# Minibinder variants against a PPOX class enzyme

The target was a probable F420-dependent enzyme of the PPOX class, from Nocardiopsaceae.

Target sequence: MADVAFELTPRLRQRVDTERILWLSTASPSGQPAPRPVWFIWDGEAFVVYTFPASAKVAHIRANPKVAVHFNADFSGEEVDVLSGLAEVVTDPRPPSDVPAYREKYEPLVPEIGLTMAQVDEFYSVSVRVTPHRVWDVG

Starting minibinder, 70 residues: GLEEFKRNVSDEFLEELLRRNPALADYVRDVVARLRAEGKSEEEILDTVKTIAYVFIEENGPLVMDEDYQ

A model of the two together, with the target as the first chain:
């Protein structure tokens, strides 16, 4: 497994382009699983998530880089895609507005979370890069 | 949203949030020091702290006070 390059399945290739959210699950120091929905892009090798530097997910990943990510299933419980991988915190990334794929996907949605794009650039100032290495899927 | 959060959040809640989340407290301390050096008013500084708290809660969810989640 470690010697085989990870490749997205055909469904995953489509979902990384079309899905608004990805669920990122981290482990707290006490071992508590901590899932949350995140905005993301796929850069060809990894999921890229912009986040707040002092967030719990950043501290969790720095202590334990093992993560899972998954997409929403449909409401019938089908089209399930779950991936495990390793996460890395990037502490001086290009700002979200300077990454065309991220800006194009999410800038129109920023008002829905009550912020401006300038505030996103200011406060979502680190990124988490998740390199997946295993998939479990249904449907 | 953000404006409703700012209107409703109490000083007691903010204090407890910072106490339970040392990394957030460190971040806020550094931002406050920078804003004071820039000559920002106390009102502007508090507004920024409330915005930071909103972002933190949005990124971590309601379990930010649960020590097992930390």
């Amino acid at each position: 497994m470690a010697d085989v390059a990870f490749e997205l399945t055909p469904r995953l290739r489509q979902r990384v382009d079309t899905e608004r959210i990805l669920w990122l699950s981290t482990a707290s120091p006490s071992g508590q699983p901590a899932p949350r929905p995140v905005w993301f892009i796929w850069d060809g090798e990894a999921f890229v998530v912009y986040t707040f530097p002092a967030s719990a997910k950043v501290a969790h990943i720095r202590a334990n880089p093992k993560v899972a990510v998954h997409f929403n299933a449909d409401f019938s419980g089908e089209e399930v895609d779950v991936l495990s991988g390793l996460a890395e915190v990037v502490t001086d990334p290009r700002p979200p507005s300077d990454v065309p794929a991220y800006r194009e996907k999410y800038e129109p949605l920023v008002p829905e979370i009550g912020l401006t794009m300038a505030q996103v650039d200011e406060f979502y100032s680190v990124s988490v890069r998740v390199t997946p290495h295993r998939v479990w899927d249904v449907g | 949203g953000l404006e409703e959060f700012k209107r409703n959040v109490s000083d007691e809640f903010l204090e407890e949030l910072l106490r339970r989340n040392p990394a957030l407290a460190d971040y806020v301390r550094d931002v406050v020091a920078r804003l004071r050096a820039e000559g920002k008013s106390e009102e502007e500084i508090l507004d920024t702290v409330k915005t930071i708290a909103y972002v933190f809660i949005e990124e971590n969810g309601p379990l930010v006070m649960d020590e097992d989640y930390q």

The site centred on the target's Phe52, Phe123 and Tyr124, with Lys57 nearby. The binder covered it with its third and fourth helices and a trailing loop. All structures and binding outcomes here were computed predictions, not measurements.

Each mutant was compared with its parent, the best design so far, and its changes were carried forward only where stated.

## Val31Lys

Binder Val31, in the third helix, had no steady target contact. Put simply, Val31Lys was predicted to make the binder stick more tightly. The longer, positive side chain formed a salt bridge with target Glu122, the likely source of the gain. This mutant became the parent.

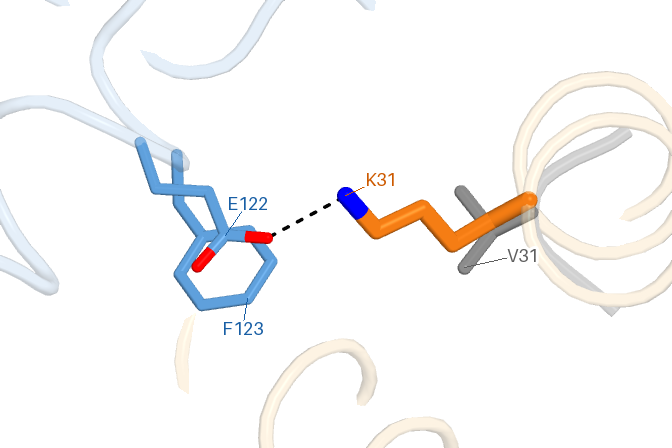
Val31Lys, with the old side chain gray, the new one orange, and target Glu122 and Phe123 blue. Here and below, any dashes link polar atoms that lie close in one sampled model; a bond that most other predictions lack is treated as absent in the text.

## Lys31Arg

Binder Lys31 paired with target Glu122. With Lys31Arg included, the binder was expected to track the parent closely. Arginine kept the salt bridge, suggesting that the charge mattered more than its carrier.

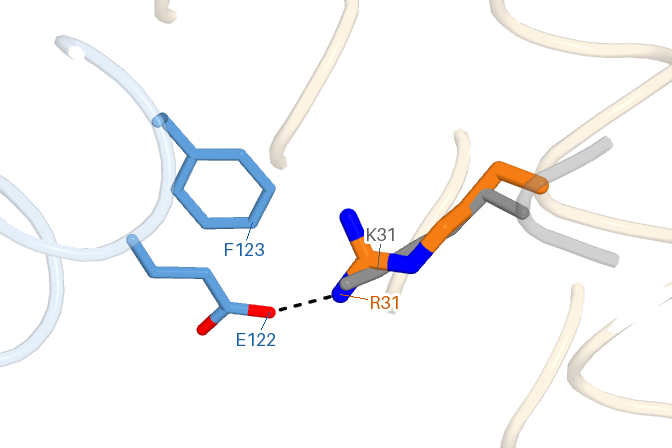
Lys31Arg beside target Glu122 and Phe123.

## Tyr27Met and Tyr54Met

Binder Tyr27, in the third helix, lay against target Phe52 and Pro53. Binder Tyr54, in the fourth, touched target Leu115 and hydrogen-bonded to the Ile113 backbone. Replacing both with methionine left predicted affinity far lower. Met27 kept its neighbours and added target Ala54, but Met54 held nothing steadily, and binder Asp68 lost a backbone bond to target Ser30. Either missing ring could have contributed.

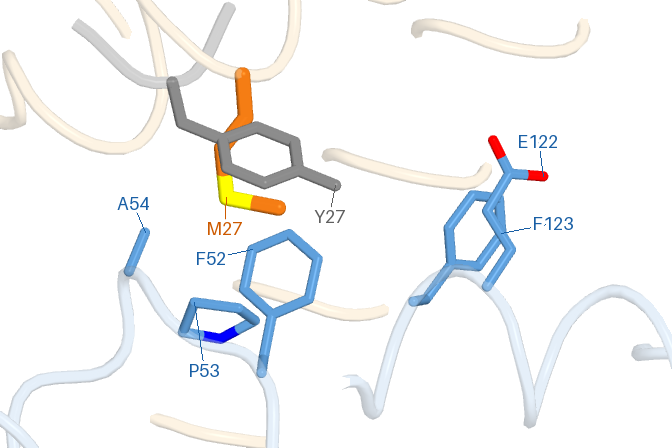
Tyr27Met beside target Phe52, Pro53 and Ala54.

## Asn60Asp

Binder Asn60, in the fourth helix, touched target Ser55 and hydrogen-bonded to the Ala56 backbone. After Asn60Asp, the binder was predicted to bind about as before. Aspartate kept that bond and formed a salt bridge with target Arg36, whose benefit was perhaps offset by stripping water from the charges.

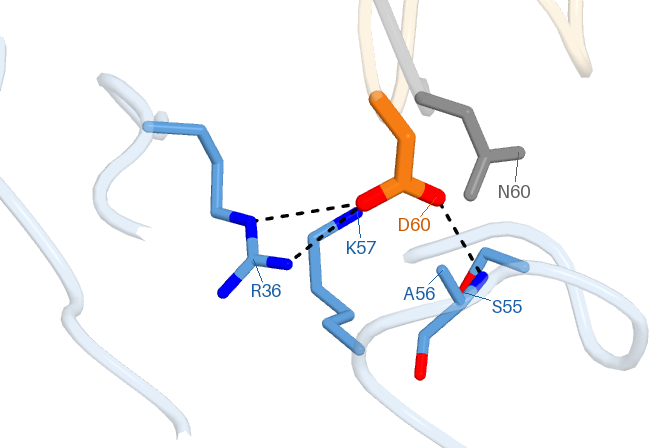
Asn60Asp near target Arg36, Ser55 and Ala56.

## Tyr54Leu

Binder Tyr54 engaged target Leu115 and the Ile113 backbone. When Tyr54Leu was put in, computed affinity fell. Leucine found no steady partner, and binder Val55 also lost target Leu115. The position probably needed tyrosine's reach and hydroxyl group.

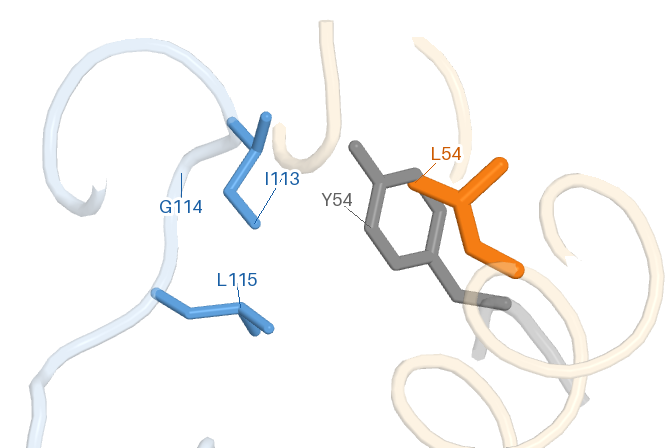
Tyr54Leu beside target Ile113, Gly114 and Leu115.

## Glu58Leu

Binder Glu58, in the fourth helix, only grazed target Tyr124. In short, Glu58Leu made the modelled binder hold on more tightly. Leucine settled against target Ile113, a hydrophobic neighbour that likely suited it better than a carboxylate. The change was carried forward.

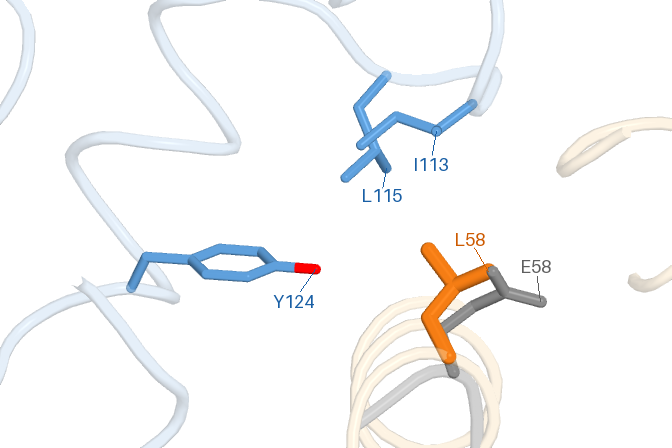
Glu58Leu near target Ile113, Leu115 and Tyr124.

## Ile52Leu

Binder Ile52, in the fourth helix, rested on target Phe52 and Phe123. As long as it carried Ile52Leu, the binder was expected to underperform the parent. Leucine touched both rings too, and binder Tyr27 gained target Ala54, so the contacts did not explain the loss. Isoleucine's branching may have fitted better.

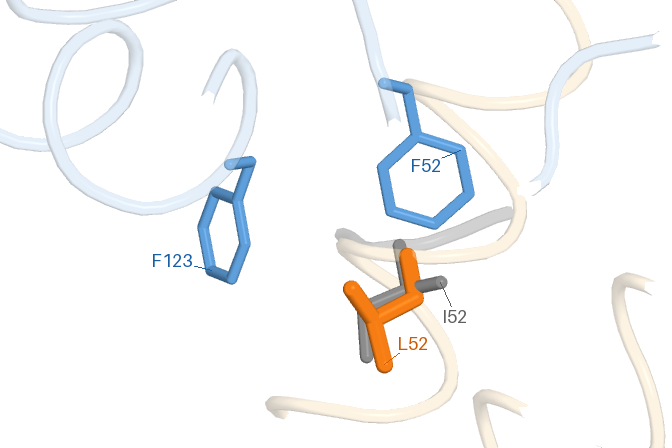
Ile52Leu beside target Phe52 and Phe123.

## Asp68Thr

Asp68, in the binder's trailing loop, made backbone hydrogen bonds to target Ser28 and Ser30. Asp68Thr seemed to leave predicted affinity where it was. Threonine had no lasting contact, so those bonds probably contributed little.

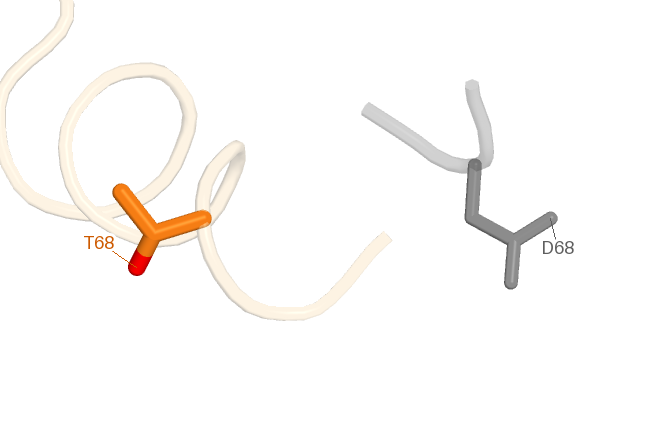
Asp68Thr, with the old binder laid onto the new pose and no target residue close enough to draw.

## Asp68Tyr

The parent retained Asp68 and its bonds to target Ser28 and Ser30. After Asp68Tyr, modelled binding was much as before. The ring found no stable partner, and binder Phe56 lost target Ala54. This loop position again appeared tolerant.

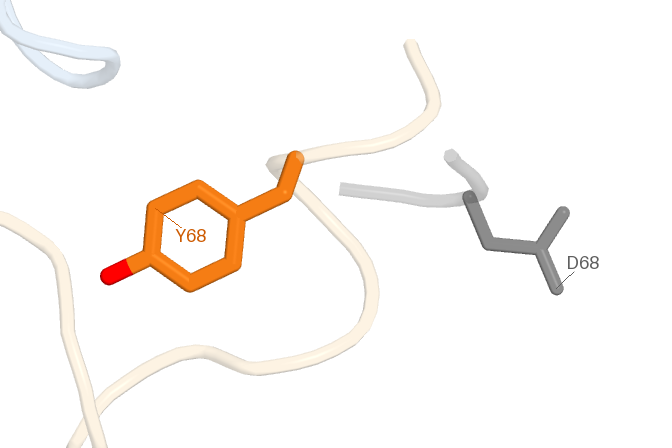
Asp68Tyr, with the old binder overlaid on the new pose and no target residue within drawing range.

## Leu58Glu and Glu59Leu

Binder Leu58 touched target Ile113. Its neighbour Glu59 hydrogen-bonded to target Thr51 and Tyr124, and held target Lys57 by a salt bridge and a backbone bond. When Leu58Glu and Glu59Leu went in together, predicted affinity fell sharply. Glu58 made no steady contact, while Leu59 lay against target Phe52 and Tyr124 without any polar bonds. Losing that network likely compounded the cost of undoing Glu58Leu.

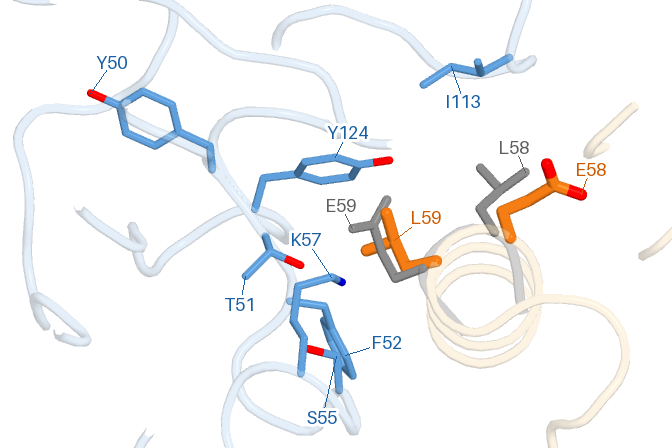
Leu58Glu and Glu59Leu near target Thr51, Lys57, Ile113 and Tyr124.

## Phe56Met and Leu63Tyr

Binder Phe56, in the fourth helix, touched target Phe52 and Ala54, while Leu63 in the binder's loop had no steady partner. Put simply, Phe56Met with Leu63Tyr tightened predicted binding. Met56 kept both contacts and added target Ser55, and binder Leu24 reached target Ala54. Tyr63 lay on target Ala34 and Pro35, hydrogen-bonding to the latter's backbone. A more adaptable side chain, an anchored loop or both may have helped. Both changes were carried forward.

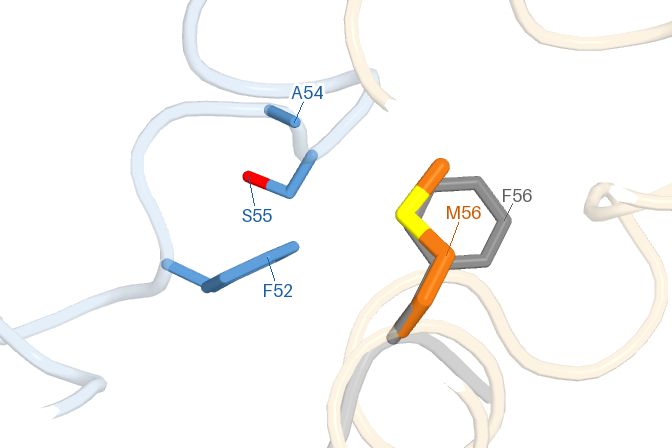
Phe56Met beside target Phe52, Ala54 and Ser55.

## Ile52Leu and Met56Phe

Binder Ile52 touched target Phe52 and Phe123, and binder Met56 touched target Phe52, Ala54 and Ser55. With Ile52Leu and Met56Phe included, the binder was expected to fall far short of the parent. Both positions kept their partners, but binder Ala23 and Leu24 lost target Ala54. Ile52Leu alone had cost less in an earlier parent, hinting that the bulkier Phe56 also disturbed the fit.

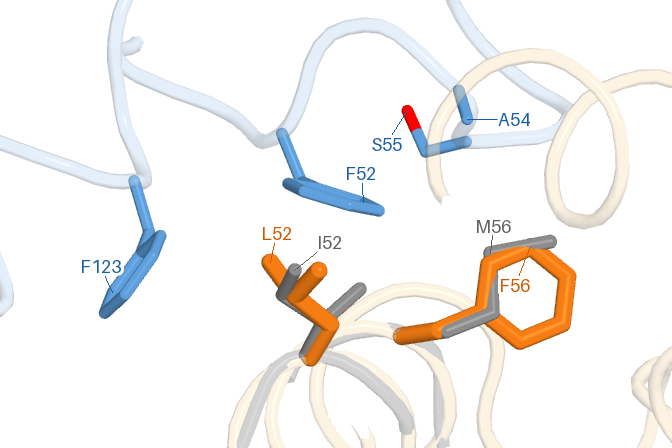
Ile52Leu and Met56Phe near target Phe52, Ala54, Ser55 and Phe123.

## Tyr27Asn and Leu58Phe

Binder Tyr27 covered target Phe52 and Pro53, and binder Leu58 met target Ile113. Tyr27Asn with Leu58Phe left computed affinity much lower. Asn27 reached only target Phe52, while Phe58 still met Ile113. The small, polar asparagine plausibly buried less surface, though a poor fit of Phe58 could not be excluded.

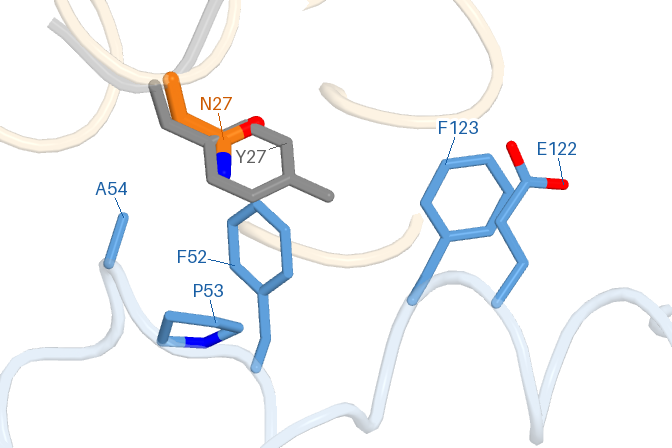
Tyr27Asn beside target Phe52, Pro53 and Ala54.

## Thr48Met

Binder Thr48, in the fourth helix, just brushed target Phe123. After Thr48Met, the binder was predicted to bind much as before. Methionine leaned on that ring, but ordering a flexible side chain may have cancelled the benefit.

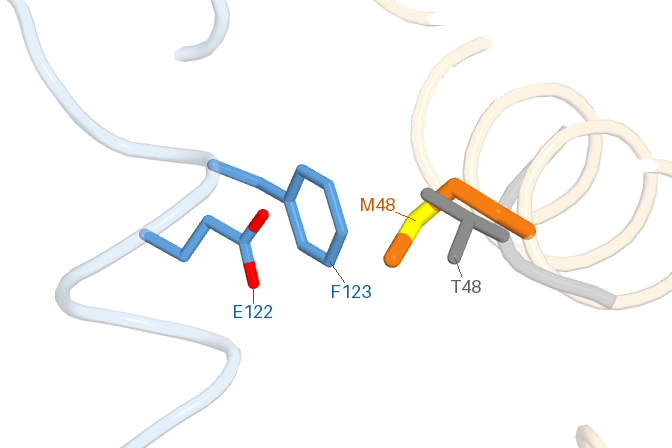
Thr48Met near target Glu122 and Phe123.

## Tyr27Ile

Binder Tyr27 spanned target Phe52 and Pro53. When Tyr27Ile was introduced, modelled affinity dropped. Isoleucine touched target Phe52 and Ala54 but missed Pro53, while binder Leu24 and Met56 lost target Ala54 and Ser55, respectively. The broad ring probably both covered the proline and supported nearby packing.

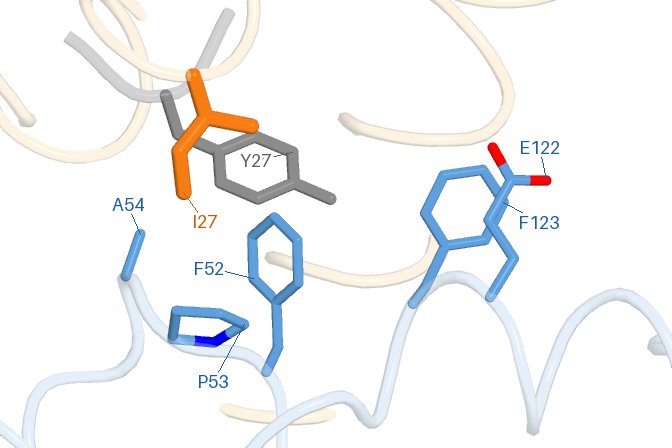
Tyr27Ile beside target Phe52, Pro53 and Ala54.

## Met56Gln and Asn60Asp

Binder Met56 touched target Phe52, Ala54 and Ser55, and binder Asn60 bonded to the backbone of target Ala56. In short, Met56Gln with Asn60Asp was predicted to leave the binder sticking about as before. Gln56 stayed on target Phe52 and hydrogen-bonded to the Ala54 backbone. Asp60 kept the existing bond and rested on target Ser55 and Ala56. Glutamine, similar to methionine in length, may have traded packing for a polar bond.

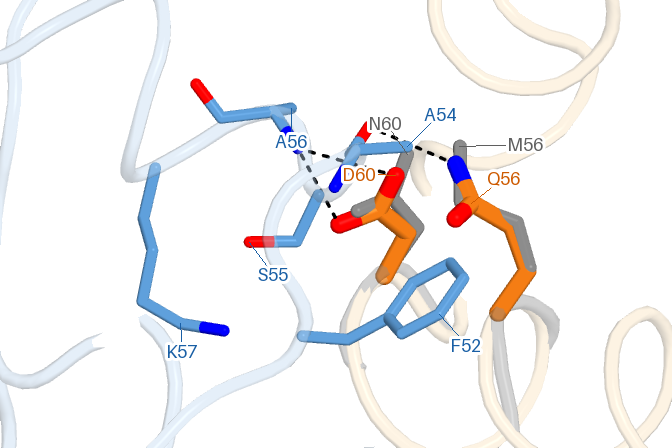
Met56Gln and Asn60Asp near target Phe52, Ala54, Ser55 and Ala56.

## Glu59Tyr

Binder Glu59 linked target Thr51, Tyr124 and Lys57. As long as it carried Glu59Tyr, the binder was expected to trail the parent. Tyrosine touched target Pro37 instead, and binder Asn60 lost its bond to target Ala56. As with leucine, an uncharged side chain apparently could not replace the carboxylate.

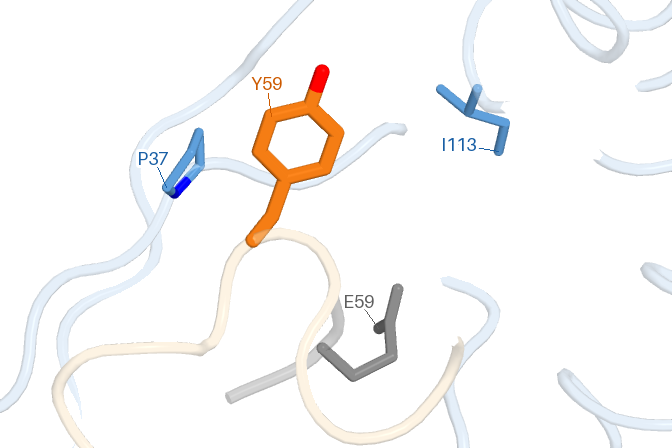
Glu59Tyr near target Pro37 and Ile113, with the old binder laid onto the new pose.

## Asn60Asp in the later parent

Binder Asn60 hydrogen-bonded to the backbone of target Ala56. Asn60Asp alone seemed to leave computed affinity where it was. Aspartate kept the bond and touched target Ser55 and Ala56. This suggested that Met56Gln had also been roughly neutral.

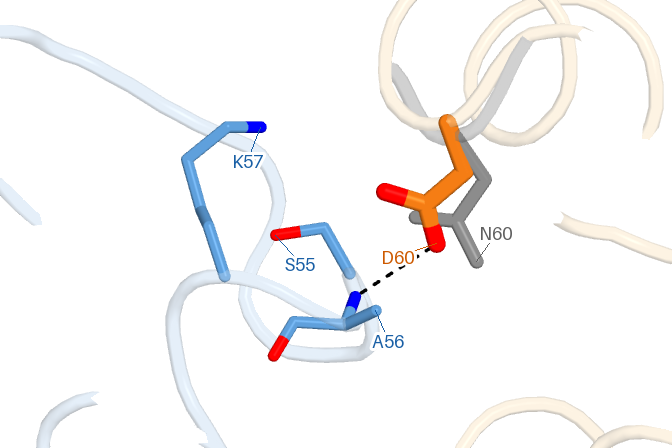
Asn60Asp beside target Ser55, Ala56 and Lys57.

## Ile52Tyr and Tyr69Asn

Binder Ile52 sat on target Phe52 and Phe123, and Tyr69 in the binder's loop lay on target Gln32 and Ala34. After Ile52Tyr and Tyr69Asn, predicted binding was far looser. Tyr52 kept both partners, while Asn69 touched target His60 instead. Binder Lys31 lost its salt bridge, and binder Val55 lost target Leu115. The larger Tyr52 may have crowded the core, but its effect was not separated from that of Tyr69Asn.

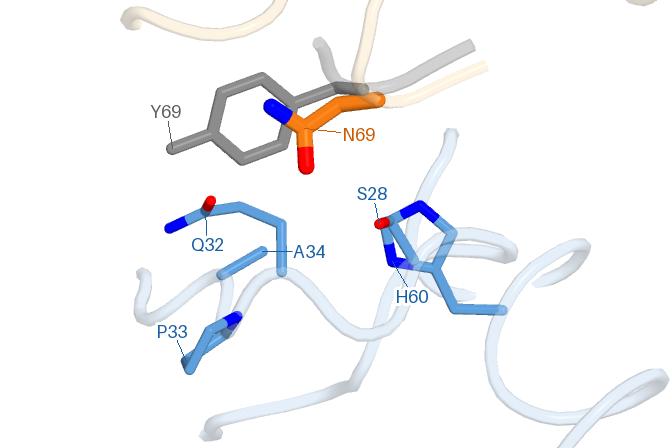
Tyr69Asn near target Gln32, Ala34 and His60.

## The best design and what the target wants

The best design carried Val31Lys, Phe56Met, Glu58Leu and Leu63Tyr, and was predicted to bind far better than the start, with a confidently modelled interface.

Final sequence: GLEEFKRNVSDEFLEELLRRNPALADYVRDKVARLRAEGKSEEEILDTVKTIAYVMILENGPYVMDEDYQ

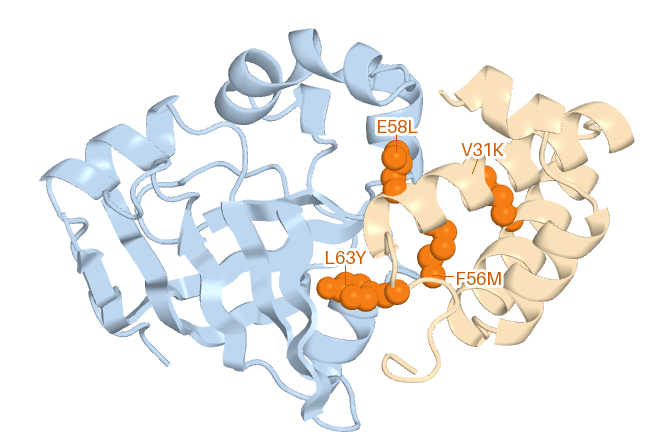
The final complex, with the target pale blue, the binder pale orange and side chains differing from the start as orange spheres.

The predictions favored a closely fitted hydrophobic core over target Phe52 and Phe123, built around binder Ile52 and Val55, with an aromatic ring at 27 and apparently a flexible methionine or glutamine at 56. Around it, they favored a positive charge at 31 for target Glu122, tyrosine at 54 and leucine at 58 for target Ile113, and glutamate at 59 for target Thr51, Lys57 and Tyr124. Binder Tyr63 extended the interface to target Pro35, though its own contribution was never isolated.

The changes tried at binder positions 48, 60 and 68 made little difference, so an extra contact did not guarantee a gain. The predictions argued against reshaping the binder's Ile52, even to leucine, removing its rings at 27 or 54, or giving up its carboxylate at 59.